A tyrosine, with an aromatic ring to pack against and a hydroxyl to hydrogen-bond with, marks one end of the binding site on this four helix bundle protein from Bacteroidota. From there the site runs across small polar side chains to a cluster of phenylalanines and charged residues. The minibinder, 64 residues long, lays two helices along it. All structures and binding changes here are computational predictions, not laboratory measurements.

Target sequence: MYIFSFEKLEVWQNARMFILDIYKLTSKFPSNELFGIASQIKRSASSIATNIAEGTSRNTSKDKAHFLTISYSSAMETLNHLIISKDLNYVSETDYVASREKIEKICNQINNLKKYYLSQQ

Starting binder: QEFTLDIEEQMYTEQVEFLQARIKAIEDAAGLDDPEENAKRIAALERAAEIFRKDRAEVRRRKQ

Structure prediction before any mutation:
């Protein structure tokens, strides 16, 4: 069975697991947010993993880094939605802190991978 | 338990849909970009979707 390079990346695996965490979190949101902030945060979290995977398919380090920049931006969008969700009392302080720490870890890993790719030029 | 498995199945289903939508967007823009590069992008996204489909099939099996 062929294994694509993104499957081996710890950051992709962490981003994949983080999507599930977001689904568990948003399952507790009021039903009137189903197509509002719950949908928005699920979409932005999904984009983190998708842009990592798509970036590994690129031929040049510059293009790989570009997709990692998009992934980082998706992580920031997710953090923005998470902060708003906490402000609206949809997310407990405990869940907020845990989720924020996962975003920070993923962002650090994205930055390290970007540095690695750009050092290969 | 079963609530968690229902959430997992929902997530895998929606990730497949999300990835399929991304693939279609690439395909719809194909005349504007390099076809060989787009094929590589699509292959990576198709593999990610297959991983989620396998995860979904396993969750469905555990729910039976």

At the start, binder helix 1 runs from the target's Y23 past S46 and T50 to E54. Helix 2 returns from the target's R58 and N59, over F4 and F6, to R16. Each step mutates the parent sequence, meaning the best design so far, and only improvements are carried forward.

The first step, Q10E, leaves predicted affinity about the same. In helix 1, the glutamate lies against target Y23 as the glutamine does, and adds a salt bridge to target K42. The new charge pair brings no evident benefit, perhaps because water competes well for both partners.

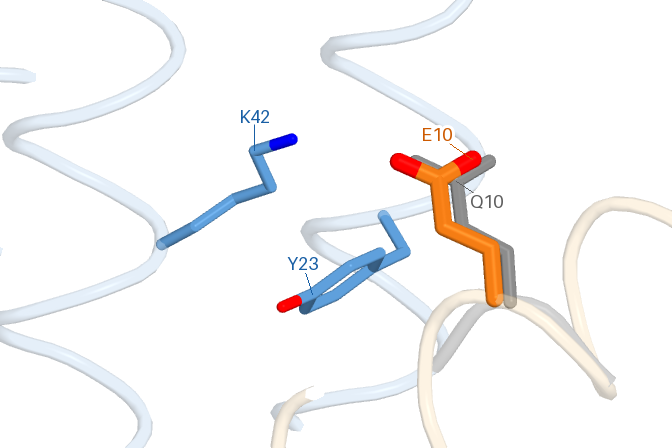
Q10E beside target Y23 and K42, with the old side chain in gray, the new one in orange and target residues in blue. Only one of the repeated predictions is pictured each time, with dashes for its possible hydrogen bonds; some don't hold up in repeat predictions, and the text doesn't count them.

With R22L, computed binding goes down sharply. The helix 1 arginine forms a salt bridge with target E54, whereas leucine only grazes target T50. Binder F18 also loses contact with target S47, and binder L19 with T50, suggesting that the charge pair helps seat this whole stretch of helix.

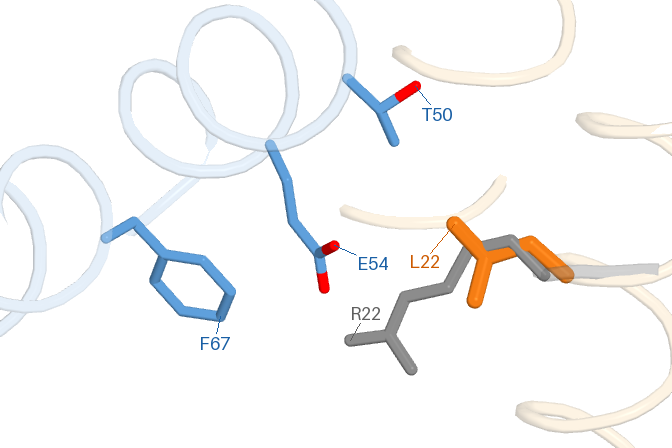
R22L with target T50, E54 and F67.

E37H is computed to be unfavorable. Near the start of helix 2, the glutamate makes a salt bridge to R58 and a hydrogen bond to N59, both in a target loop. Histidine keeps only the hydrogen bond, so the missing negative charge is the likely cost. A new contact between binder I51 and target F6 does not make up for it.

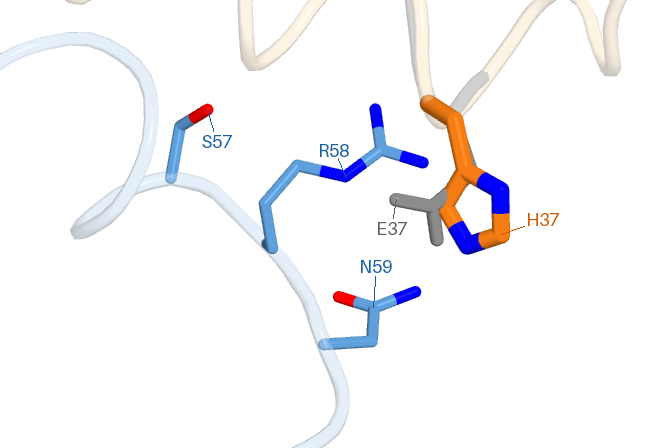
E37H next to target S57, R58 and N59.

E14A makes no appreciable difference to computed binding. Alanine still touches target Y23 from helix 1, but gives up the hydrogen bond to that tyrosine and the salt bridge to target K42. As at binder position 10, pairing with K42 appears to matter little.

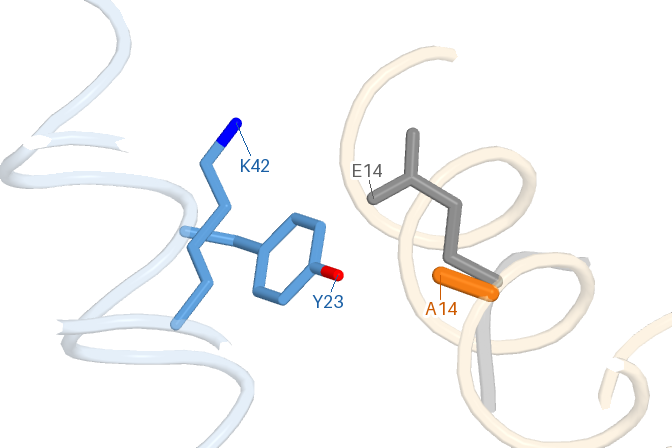
E14A with target Y23 and K42.

Predicted affinity is much lower with I7W. Early in helix 1, the isoleucine nestles among target Y23, K24 and S27, and of these the tryptophan reaches only S27. The large, flat ring probably cannot fit where a compact branched side chain does, so added hydrophobic bulk yields less packing.

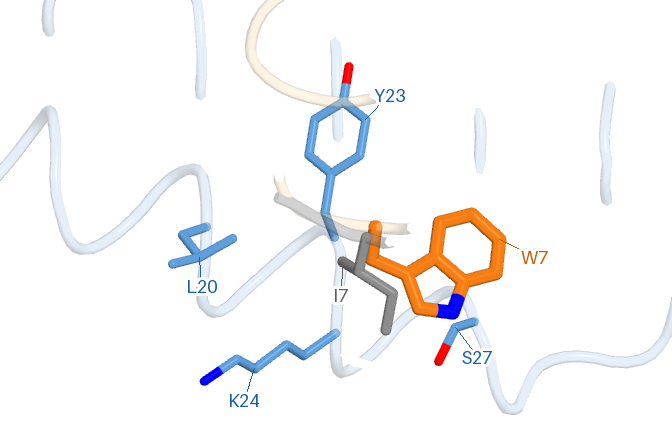
I7W among target L20, Y23, K24 and S27.

The next step, R22H, lowers predicted affinity. Histidine replaces the salt bridge to target E54 with a hydrogen bond, and binder L45 loses its contact with the same glutamate. The penalty is smaller than for leucine, which suggests a graded preference: a long cation does best, a shorter polar group substitutes in part, and a hydrocarbon does worst.

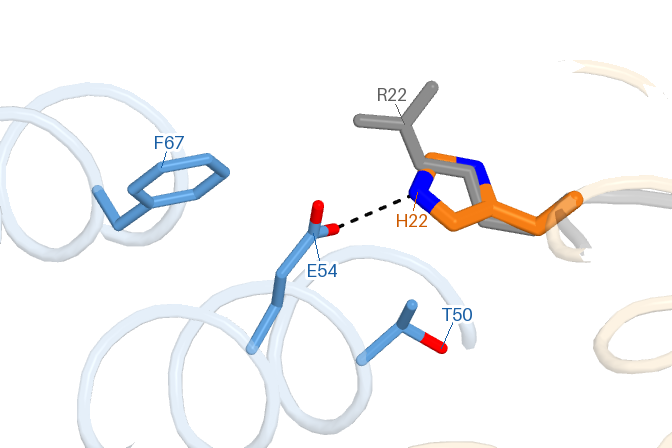
R22H with target T50, E54 and F67.

Together, E14W and L45N are computed to be strongly unfavorable. In the parent sequence, E14 engages target Y23 and K42, while L45 in helix 2 rests against target E54. The variant cannot be placed reliably on the target, so there are no new contacts to interpret. Since alanine is tolerated at position 14, tryptophan's bulk or the loss of leucine is a likelier cause than the missing glutamate, but the two are not separated.

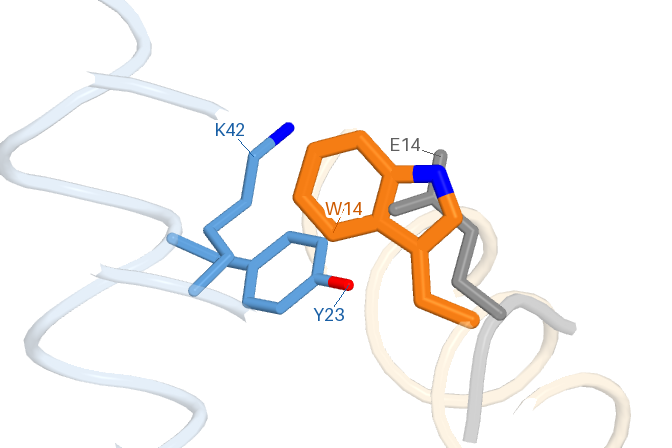
E14W near target Y23 and K42, with the variant laid onto the parent's pose.

Computed binding goes down with E8P. Both glutamate and proline touch target L20, so the contacts do not explain the loss. Proline lacks a backbone amide hydrogen and may distort helix 1 just beside binder I7.

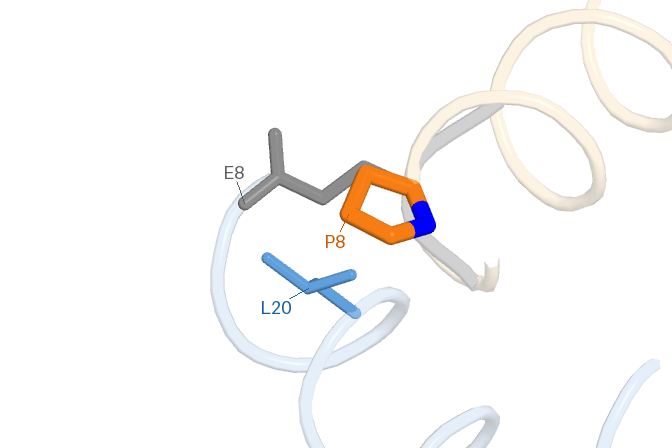
E8P beside target L20.

Combining F18N with D55T gives lower predicted affinity. The helix 1 phenylalanine covers target S46, S47 and T50, while asparagine only brushes S46. In helix 2, threonine turns the aspartate's salt bridge with target R16 into a hydrogen bond. The reduced coverage, the lost charge or both could be responsible.

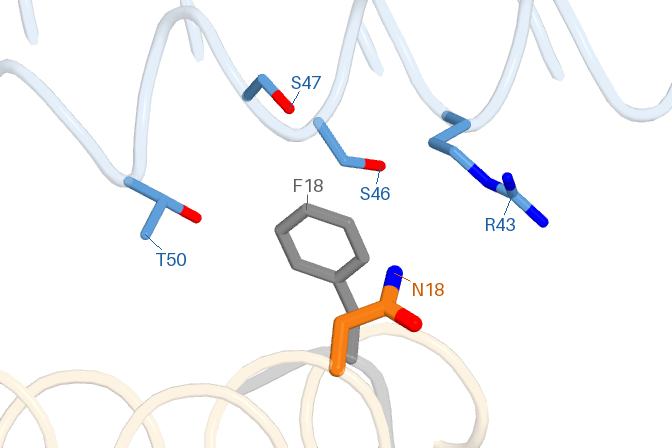
F18N with target R43, S46, S47 and T50.

R41H sends computed binding steeply down. This helix 2 arginine lies against target E54 and R58, forming a salt bridge with the former despite the like charge of the latter. Histidine contacts target S57 and hydrogen-bonds to R58, but leaves E54, as does binder L45. Together with the results at position 22, this points to E54 as an anchor whose pairing outweighs any repulsion from R58.

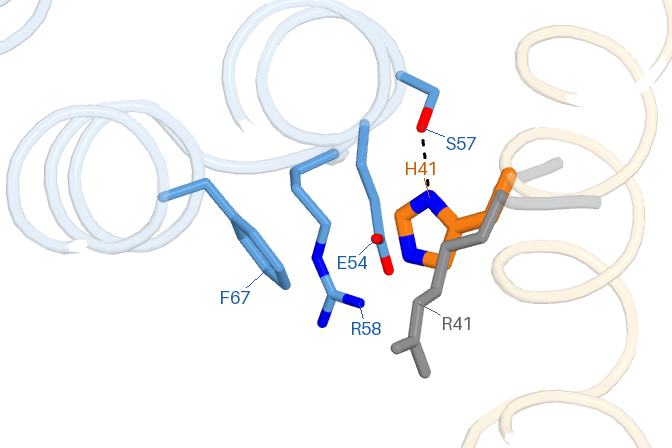
R41H among target E54, S57, R58 and F67.

With F18H and A44V, computed binding goes up. Histidine stays against target S46 and hydrogen-bonds to T50, a reasonable match of polar ring to hydroxyl-rich surface. In helix 2, alanine touches only target F6, whereas valine also reaches F4, A53 and S57, apparently filling spare room. Binder I51 gains contact with F6 as well. Neither mutation is tested alone, so neither can claim the gain, and both enter the parent sequence.

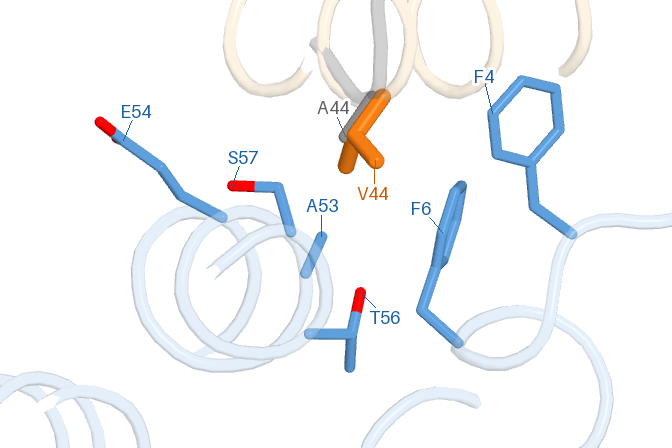
A44V among target F4, F6, A53, E54, T56 and S57.

Predicted affinity holds steady with E37D, and the parent sequence keeps its glutamate. Although shorter, aspartate preserves both the salt bridge to target R58 and the hydrogen bond to N59. Set beside E37H, this suggests that charge matters more than reach here. An added contact between binder R47 and target M1 brings no clear benefit.

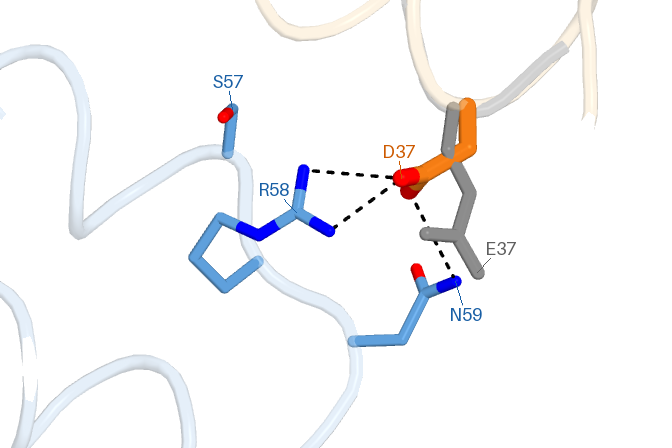
E37D next to target S57, R58 and N59.

D33N is computed to be neutral. The position lies in the loop joining the binder's helices, and neither side chain makes lasting contact with the target, so removing the charge has little to disturb.

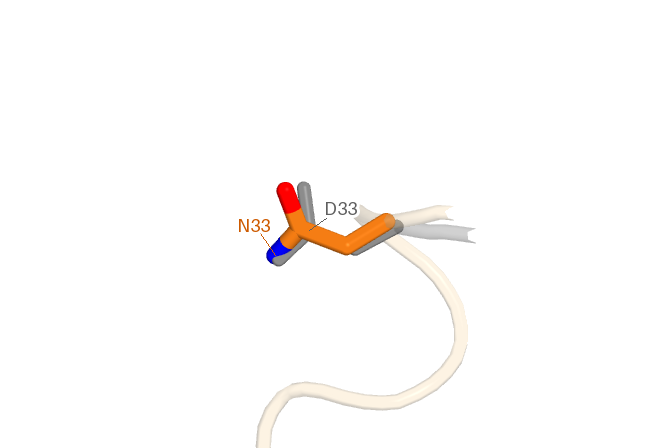
D33N, with no target residue close enough to be drawn.

The pair F3G and E14D leaves computed binding essentially where it is. Near the binder's N-terminus, glycine gives up the phenylalanine's glancing contact with target S27. Aspartate retains the packing and hydrogen bond with target Y23, and the parent's E14 already lacks its earlier bridge to target K42. Binder Q10 slips away from Y23 at no apparent cost.

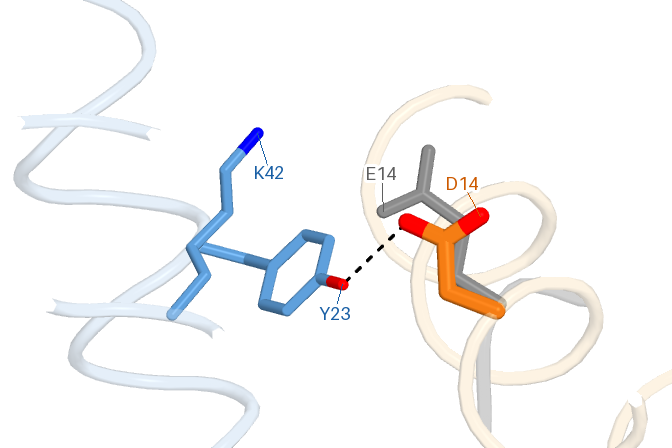
E14D with target Y23 and K42.

With M11A, predicted affinity is higher. The helix 1 methionine spans target I19, L20 and Y23, and alanine keeps only Y23. Its neighbors gain, however: binder E8 now lies against target K24 and forms a salt bridge with it, and binder Y12 meets target L20. A plausible reading is that the smaller side chain lets the helix settle into a better fit. A11 joins the parent sequence.

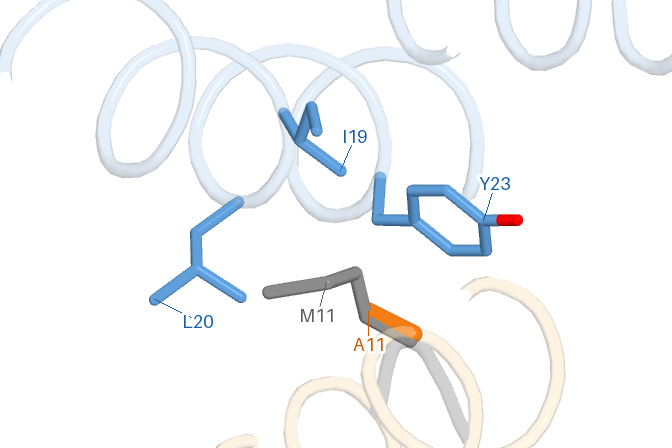
M11A facing target I19, L20 and Y23.

F3R with L32E has little effect on predicted affinity. The mutations sit at opposite ends of helix 1. Arginine skims target S27 just as phenylalanine does, and neither residue at position 32 holds a target contact, so both seem peripheral enough to accept a charge. Binder Q10 again loses touch with target Y23.

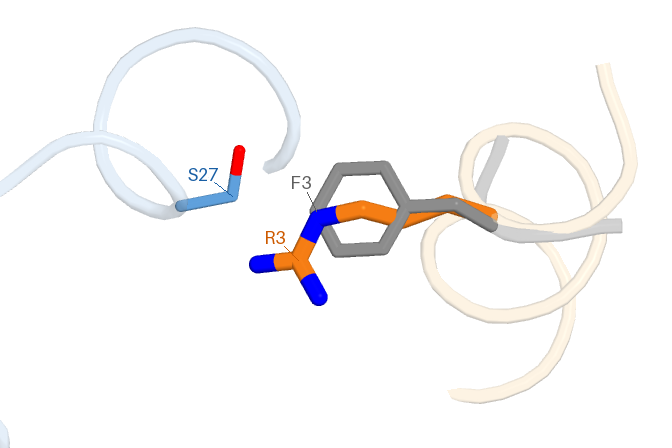
F3R near target S27.

E37Q with F52E is computed to be highly unfavorable. No dependable bound arrangement emerges, so any explanation rests on the parent's contacts. Glutamine removes the charge that pairs with target R58. Glutamate replaces a helix 2 ring that lies against target R16, and although it could in principle pair with that arginine, it may cost hydrophobic packing. How the loss divides between them is unknown.

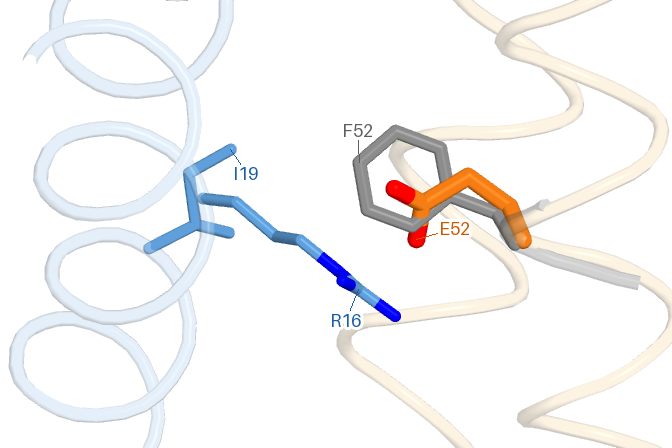
F52E near target R16 and I19, with the variant laid onto the parent's pose.

Computed binding is about unchanged by L19V with D33N, so neither is kept. In helix 1, the shorter valine makes only marginal contact with target T50, which leucine meets fully, and the loop position stays clear of the target. Binder F52 also loses its contact with target R16, hinting that this contact alone does not explain the previous step.

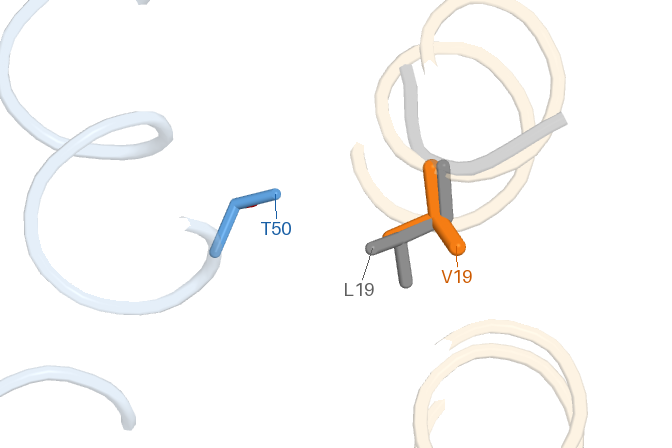
L19V beside target T50.

The best design overall carries M11A, F18H and A44V. Its interface is modelled with confidence, and its predicted affinity is much higher than that of the starting binder.

Final binder: QEFTLDIEEQAYTEQVEHLQARIKAIEDAAGLDDPEENAKRIAVLERAAEIFRKDRAEVRRRKQ

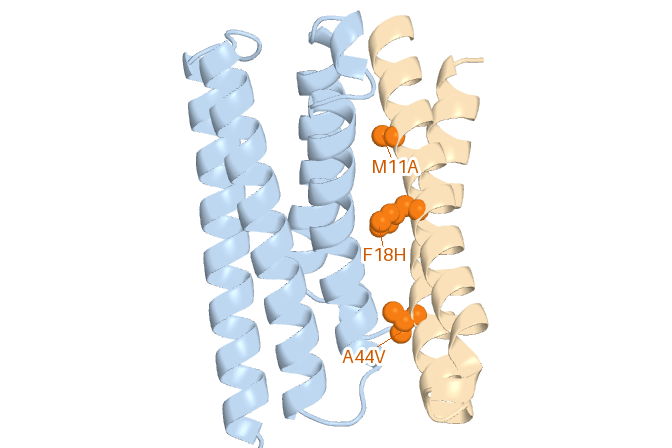
The final complex, with the target in pale blue, the binder in pale orange and the side chains changed by M11A, F18H and A44V as orange spheres.

For this target, the predictions favor charge pairing around its E54 and R58. That means arginines at binder positions 22 and 41 to hold E54, and an acid of either length at 37 to meet R58 and N59. Around target Y23, they favor close fit over size, with a compact branched side chain at binder position 7 and a small one at 11. Valine at 44, against target F4 and F6, is favored in combination with histidine at 18, over target S46 and T50. Binder L45, F52 and D55 are sensible to retain, though each is changed only alongside another mutation. Binder Q15, R47 and I51 also line the modelled interface but remain untested.

Binder positions 3, 10, 19, 32 and 33 tolerate the substitutions tried, position 14 accepts alanine or aspartate, and salt bridges to target K42 offer little computed return. The predictions argue against a bulky ring at binder position 7, proline at 8, and neutral replacements for the charges facing target E54 and R58.